Researcher: A lone tyrosine, flanked by two aspartates, marks the site on our target, a UPF0033 domain-containing protein. The binder is an antibody Fv, numbered sequentially along each chain.

Target: MENESGEPDYDQELDTRGLYCPEPLFEVRNLSETLEVGDCFKVIADDPAAEEDLKRWAKRTETKLVEFQKDGEDLIFYFKKMK

Starting antibody: VH: EVQLVESGGGLVQPGGSLRLSCAASGFTLSLSRMNWVRQAPGKGLEWVGEIGQIFKIETTHYAESVKGRFTISRDDSKNSLYLQMNSLKTEDTAVYYCARILLYLSPYVKYKNDIEPWGQGTTVTVSS VL: DIVMTQTPLSLSVTPGQPASISCKSSQSFVDSFGRTYLNWVLQKPGQSPQRLIYEVSKRASGVPDRFSGSGSGTDFTLKISRVEAEDVGVYYCMQILTPVTFGQGTKLEIK

Backbone model:
Amino acid sequence: MENESGEPDYDQELDTRGLYCPEPLFEVRNLSETLEVGDCFKVIADDPAAEEDLKRWAKRTETKLVEFQKDGEDLIFYFKKMK
Amino acid sequence: EVQLVESGGGLVQPGGSLRLSCAASGFTLSLSRMNWVRQAPGKGLEWVGEIGQIFKIETTHYAESVKGRFTISRDDSKNSLYLQMNSLKTEDTAVYYCARILLYLSPYVKYKNDIEPWGQGTTVTVSS
Amino acid sequence: DIVMTQTPLSLSVTPGQPASISCKSSQSFVDSFGRTYLNWVLQKPGQSPQRLIYEVSKRASGVPDRFSGSGSGTDFTLKISRVEAEDVGVYYCMQILTPVTFGQGTKLEIK
Repeated sequence: MENESGEPDYDQELDTRGLYCPEPLFEVRNLSETLEVGDCFKVIADDPAAEEDLKRWAKRTETKLVEFQKDGEDLIFYFKKMK
Repeated sequence: EVQLVESGGGLVQPGGSLRLSCAASGFTLSLSRMNWVRQAPGKGLEWVGEIGQIFKIETTHYAESVKGRFTISRDDSKNSLYLQMNSLKTEDTAVYYCARILLYLSPYVKYKNDIEPWGQGTTVTVSS
Repeated sequence: DIVMTQTPLSLSVTPGQPASISCKSSQSFVDSFGRTYLNWVLQKPGQSPQRLIYEVSKRASGVPDRFSGSGSGTDFTLKISRVEAEDVGVYYCMQILTPVTFGQGTKLEIK
């Protein structure tokens, strides 16, 4: 589940810093459509609106939000595809 | 750490069959575009085929020279890639490499591990 | 299929001198984001290939900065600013769209 640093395990990430709503959501949706059930991915965003957008998207799609962190202005999401 | 190891090469007669294996470590094989590439003695590199996944659909593509005779598959539980070679010809004689070749869907996608390893190769000799 | 053509096919270089290898493609292969999936790989004697350059000009991790790639459209170049003994081997350009295609290779030797 987690790597040696305590970070949830993942293979791919999206770095959407510098993008504004709704662009981070579009990128997350596009990547998720290429993944299999059980796959984990990391998303980094710095638009404050992305927190609500991505959390709502995850709930709507039944995607598990494994962990959410704030690091300064950076919003960091770890998602797991459940369906 | 990140590694690909091929096995299963050998001597086979024309018309015969052989199955090559490629064990991956340090990355998840099913999330990667995986390729077989071969090199005939004294010749350059030649792509054989690939396996990947687009929108939850496993996709395979083959060079025309092997289409219909070779089949690429993977076993996610063993993190391993396979090349089933049937109806072998003398011109199939080569060292066979498995390789990770990454292609990015958009400029915002990154891989946690973006190393593109090649295995050490396994030798297939098709001879009477 | 996109044909990749390398020149020269063989190159003999005095240590410390520059080297340049040309690669031409039969057609452009730029994506909608302006990226060209042109790689350079080196196969040292007795070894498997290893990636040097990706996306025309980006060095792979651990590749010395004496290696540089450039080009656009259908014309690409790999340059080695100062050749060292460890640089011997066969250099291939390759494009990584399906079907993946390679140049013929350029054998680099030390004089």

Modeller: Every structure and binding outcome here comes from computation, not measurement. Each mutant is compared with the parent, the best design so far.

Researcher: How does heavy K56R affect the thermodynamic favourability of binding?

Modeller: It is predicted to go down. Arginine keeps the positive charge in CDR-H2, but neither the starting antibody nor this mutant docks convincingly, so contacts offer no explanation.

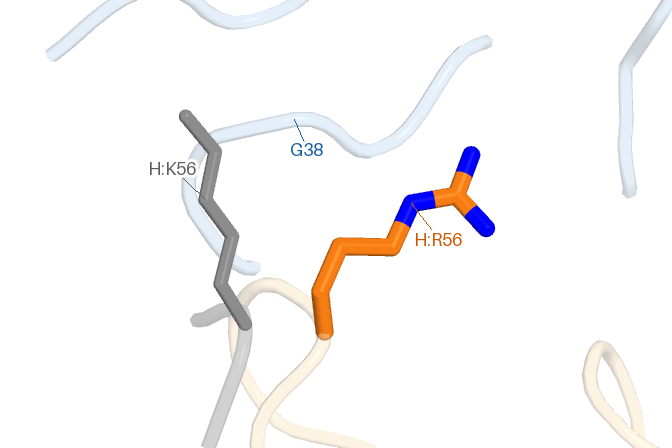
Heavy K56R near target Gly38, with the old binder laid onto the new pose, the old side chain gray, the new one orange and the target blue. In every panel, a dashed line is a polar contact in that particular model; the text counts only contacts that most of the models share.

Researcher: Does heavy K112H improve binding?

Modeller: No, it is a predicted regression. A lysine in CDR-H3 becomes a shorter, mostly neutral histidine, and the antibody's placement remains uncertain.

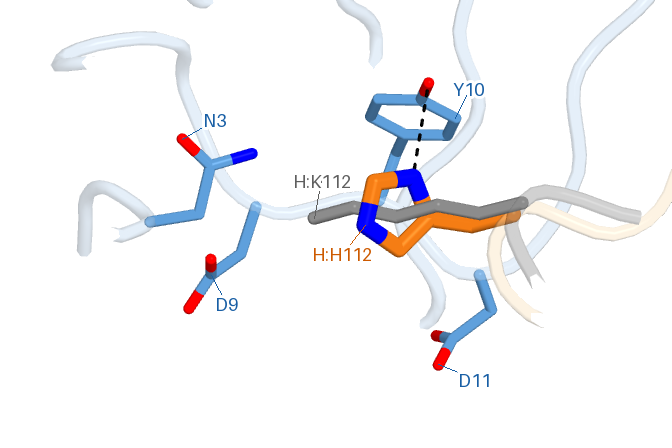
Heavy K112H with target Asn3, Asp9, Tyr10 and Asp11.

Researcher: Does heavy V109Y weaken binding?

Modeller: Yes, in the prediction it does. A large aromatic replaces a small branched side chain in CDR-H3, with no reliable pose to show why that hurts.

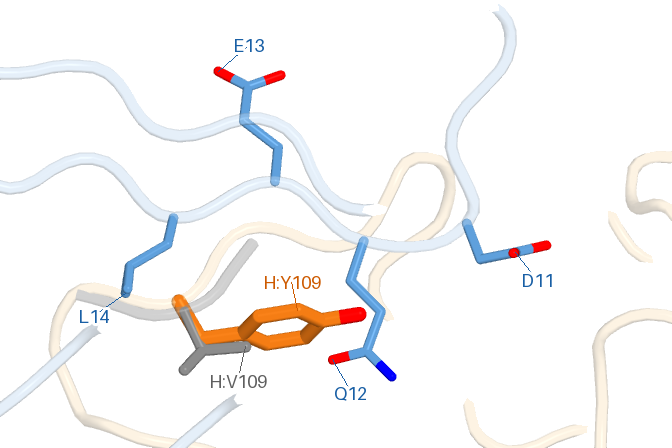
Heavy V109Y with target Asp11, Gln12, Glu13 and Leu14.

Researcher: Is heavy K110E a gain or a loss?

Modeller: A loss, as modelled. Turning a CDR-H3 charge negative may be unwelcome on so acidic a target, but the docking is too uncertain to say.

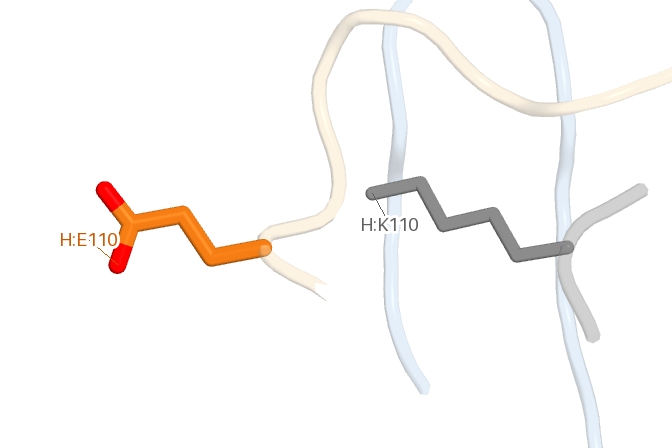
Heavy K110E, with the old binder laid onto the new pose and no target residue close enough to draw.

Researcher: Could heavy Y108R give a tighter hold?

Modeller: Yes, a tighter hold is predicted, and this becomes the parent. The previously unsettled antibody now has a defined pose. Heavy Arg108 in CDR-H3 pairs its backbone with target Asp15, hydrogen-bonds to the backbones of Asp15 and Arg17, and lies against Asp15, Leu19 and Glu27. Its reach and several hydrogen-bond donors probably anchor the loop.

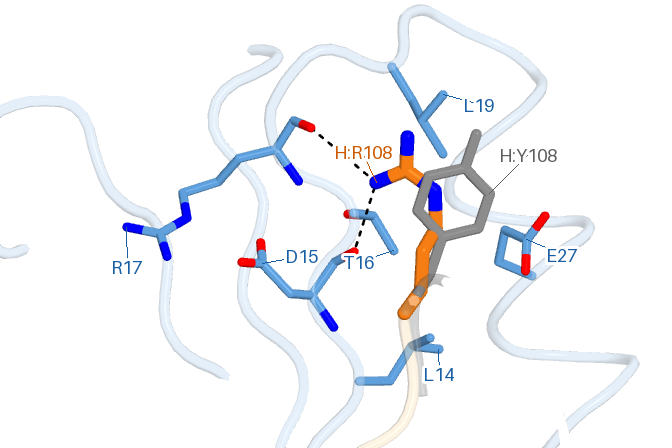
Heavy Y108R with target Asp15, Arg17, Leu19 and Glu27.

Researcher: What does heavy R108Q do to the favourability of binding?

Modeller: The computed favourability falls sharply, and the defined pose disappears. Glutamine, like tyrosine, can hydrogen-bond, so arginine's charge and shape seem to matter beyond polarity alone.

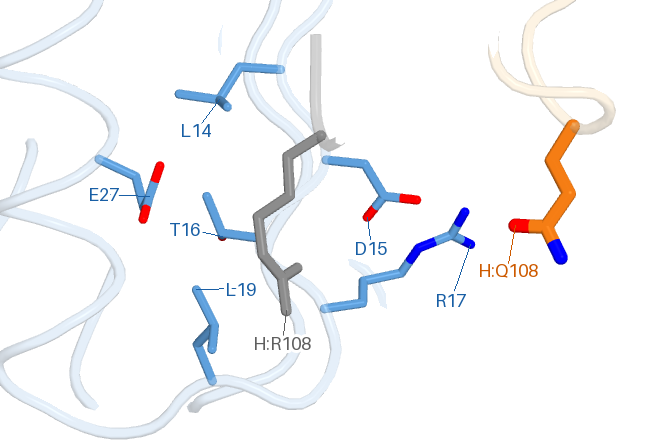
Heavy R108Q laid onto the parent's pose, with target Asp15, Arg17, Leu19 and Glu27.

Researcher: Is heavy S30R an improvement?

Modeller: Yes, a large predicted improvement, and it is carried forward. The CDR-H1 serine has no lasting contact, whereas arginine rests against target Glu36 and forms salt bridges with Glu36 and Asp39, which plausibly explains the gain.

Neighbouring contacts shift too. Heavy Lys56 gains contact with target Glu36 and a hydrogen bond to the Leu35 backbone, while heavy Asp76 no longer sits near Glu36's like charge. In exchange, heavy Arg74 loses its salt bridge to Glu36, and heavy Leu31 leaves target Asp39.

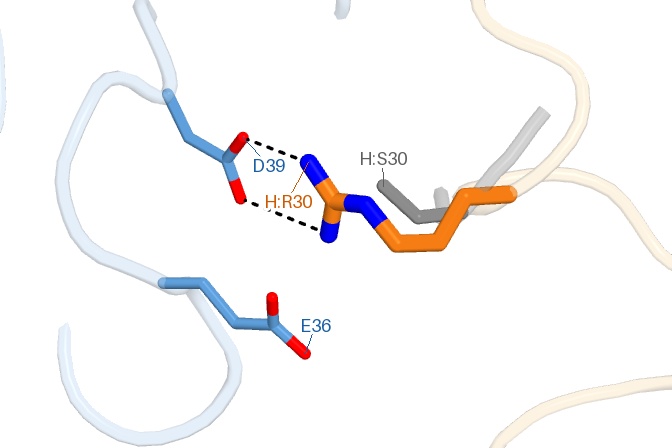
Heavy S30R with target Glu36 and Asp39.

Researcher: Does heavy L31Y weaken binding?

Modeller: Yes, it is expected to. The CDR-H1 leucine rests on target Asp11. Tyrosine touches and hydrogen-bonds to both Asp11 and Asp39, and heavy Lys56 adds packing against target Leu35. These extra contacts do not explain the loss, though stripping water from two carboxylates may cost more than the bonds return.

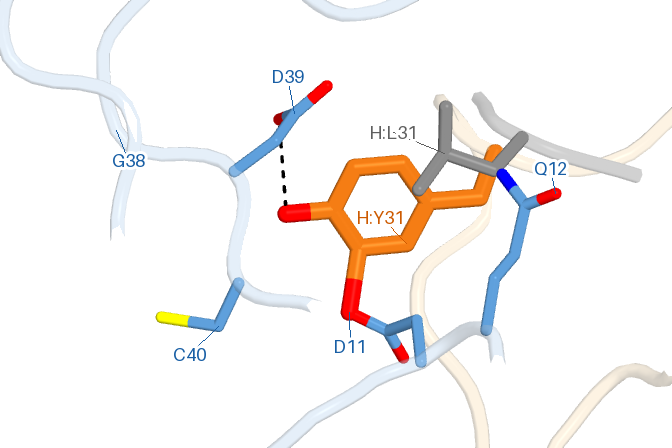
Heavy L31Y with target Asp11, Gln12 and Asp39.

Researcher: Is heavy K56A a gain or a loss?

Modeller: Seemingly neither: the prediction is a wash, so the parent stays. Alanine only grazes target residues 33 to 36, giving up lysine's bond to Leu35 and packing against Glu36. However, a positive charge near target Lys81 disappears, and heavy Phe55 meets target Glu33. These effects may cancel.

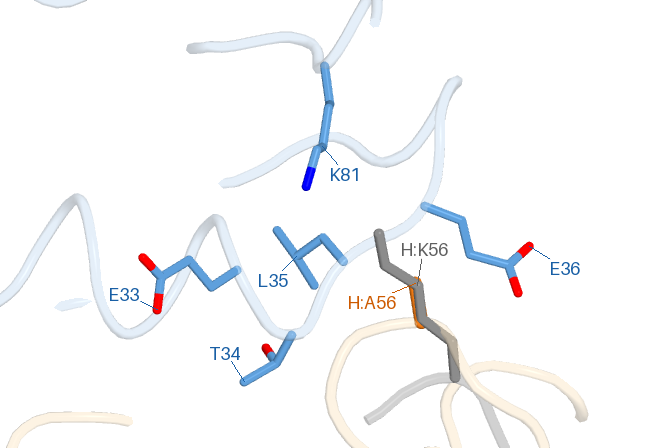
Heavy K56A with target Glu33, Thr34, Leu35, Glu36 and Lys81.

Researcher: Could heavy L31I+Y111W tighten the hold?

Modeller: No, the modelled hold is looser. Isoleucine sits against target Asp11 as leucine does, and tryptophan keeps the CDR-H3 tyrosine's contact with target Gln12. Heavy Leu105 and Val109 even add contacts with target Thr34 and Gln12, respectively. Nothing there explains the loss, and neither mutation can be singled out.

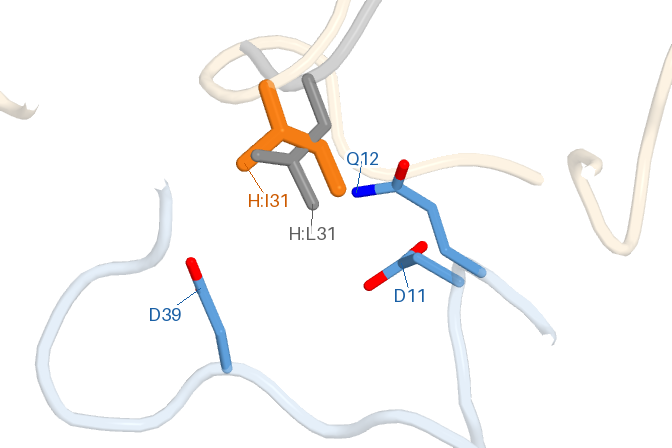
Heavy L31I with target Asp11, Gln12 and Asp39.

Researcher: How does binding favourability respond to heavy T28Y?

Modeller: It goes down in the prediction. The CDR-H1 threonine hydrogen-bonds to target Asp11, which tyrosine merely brushes. A hydroxyl close to the backbone probably fits better, and new contact between heavy Leu105 and target Thr34 does not appear to compensate.

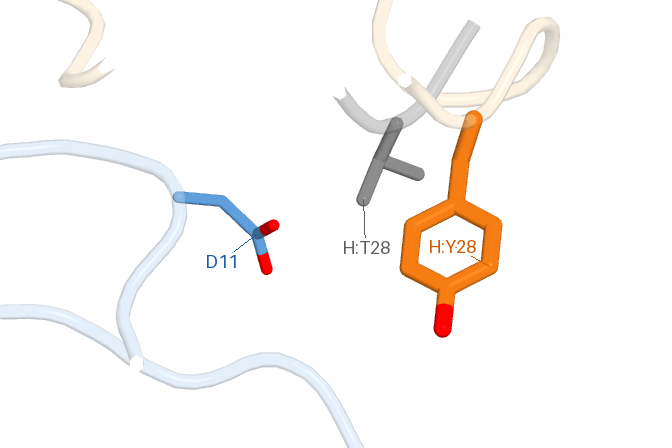
Heavy T28Y with target Asp11.

Researcher: Does heavy G52S+I115D represent an improvement?

Modeller: Yes, predicted binding improves, and both mutations join the parent. Neither position, in CDR-H2 and CDR-H3 respectively, steadily touches the target before or after, and heavy Lys56 loses its contacts with target Leu35 and Glu36. An indirect effect on loop shape is possible, but the contacts reveal neither the cause nor which mutation matters.

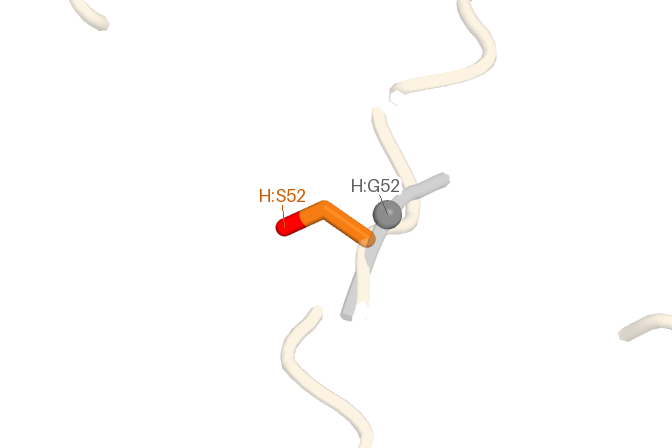
Heavy G52S, with no target residue close enough to draw.

Researcher: Does heavy T28H+K56N weaken binding?

Modeller: Yes, as computed. Asparagine removes the like charge near target Lys81 and leans on Glu36, but histidine loses threonine's hydrogen bond to target Asp11. That echoes T28Y, although this pair does not isolate the cause.

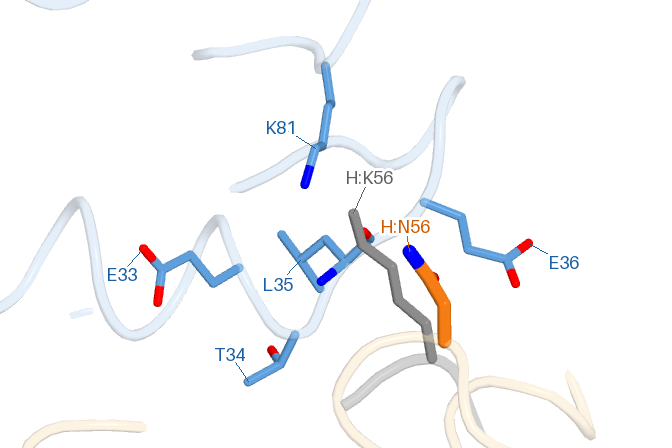
Heavy K56N with target Glu33, Thr34, Leu35, Glu36 and Lys81.

Researcher: Is heavy Q53S+K112F a gain or a loss?

Modeller: A large predicted loss. In CDR-H2, serine gives up glutamine's hydrogen bond to target Glu36. Phenylalanine keeps lysine's backbone pairing with target Asp11 and its packing against Tyr10 and Asp11, and also reaches Asn3, but forfeits the salt bridge to Asp9. Heavy Asp76 again approaches target Glu36, while heavy Val109 meets target Gln12. The lost polar contacts probably matter, though each mutation's share is unknown.

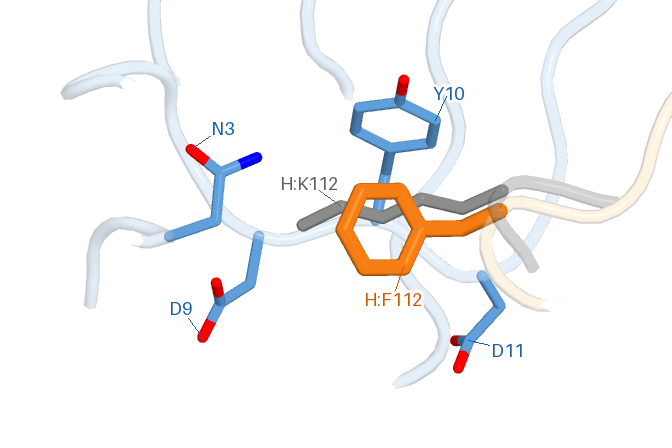
Heavy K112F with target Asn3, Asp9, Tyr10 and Asp11.

Researcher: Could heavy R30K give a tighter hold?

Modeller: No, a looser hold is expected. Lysine keeps the salt bridges to target Glu36 and Asp39 but loses the packing against Glu36. Arginine's broad, flat tip seems to offer something that charge alone does not.

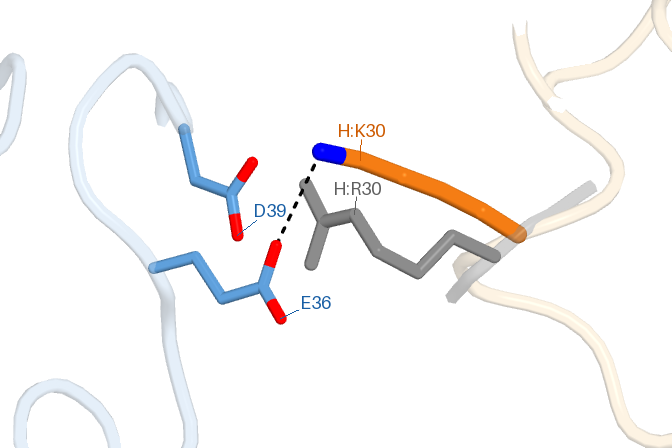
Heavy R30K with target Glu36 and Asp39.

Researcher: Which design comes out best overall?

Modeller: The one carrying heavy S30R+G52S+Y108R+I115D, with the light chain unchanged. It is predicted to bind far better than the start, through a confidently modelled interface.

Final antibody: VH: EVQLVESGGGLVQPGGSLRLSCAASGFTLRLSRMNWVRQAPGKGLEWVGEISQIFKIETTHYAESVKGRFTISRDDSKNSLYLQMNSLKTEDTAVYYCARILLYLSPRVKYKNDDEPWGQGTTVTVSS VL: DIVMTQTPLSLSVTPGQPASISCKSSQSFVDSFGRTYLNWVLQKPGQSPQRLIYEVSKRASGVPDRFSGSGSGTDFTLKISRVEAEDVGVYYCMQILTPVTFGQGTKLEIK

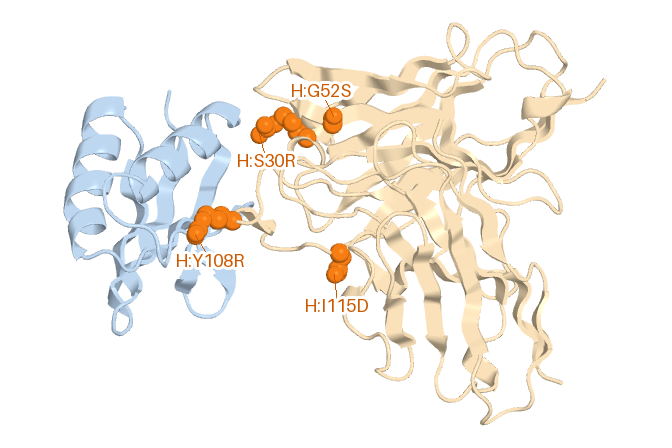
The whole final complex, with the target pale blue, the binder pale orange and the side chains that differ from the start as orange spheres.

Researcher: What does this target want from a binder?

Modeller: The predictions favour well-placed positive side chains on the heavy chain: Arg108 against target Asp15 and Arg17, Arg30 bridging target Glu36 and Asp39, and Lys112 beside target Asp9. Backbone pairing joins heavy residues 108, 110 and 112 to target Asp15, Glu13 and Asp11, respectively.

Around these, they favour keeping the hydrogen bonds of heavy Thr28 and Gln53 and the packing of heavy Leu31 and Tyr111. Hydrophobic heavy Phe55, Leu105 and Val109 cover the target helix at Leu31 and Thr34. Heavy Ser52 and Asp115 are best kept together, while heavy position 56 tolerates alanine in the parent where it is tried.

The predictions argue against glutamine or tyrosine at heavy 108, serine or even lysine at 30, rings at 28 and tyrosine at 31. They also discourage giving up the polar contacts of heavy 53 and 112 together, even for added packing.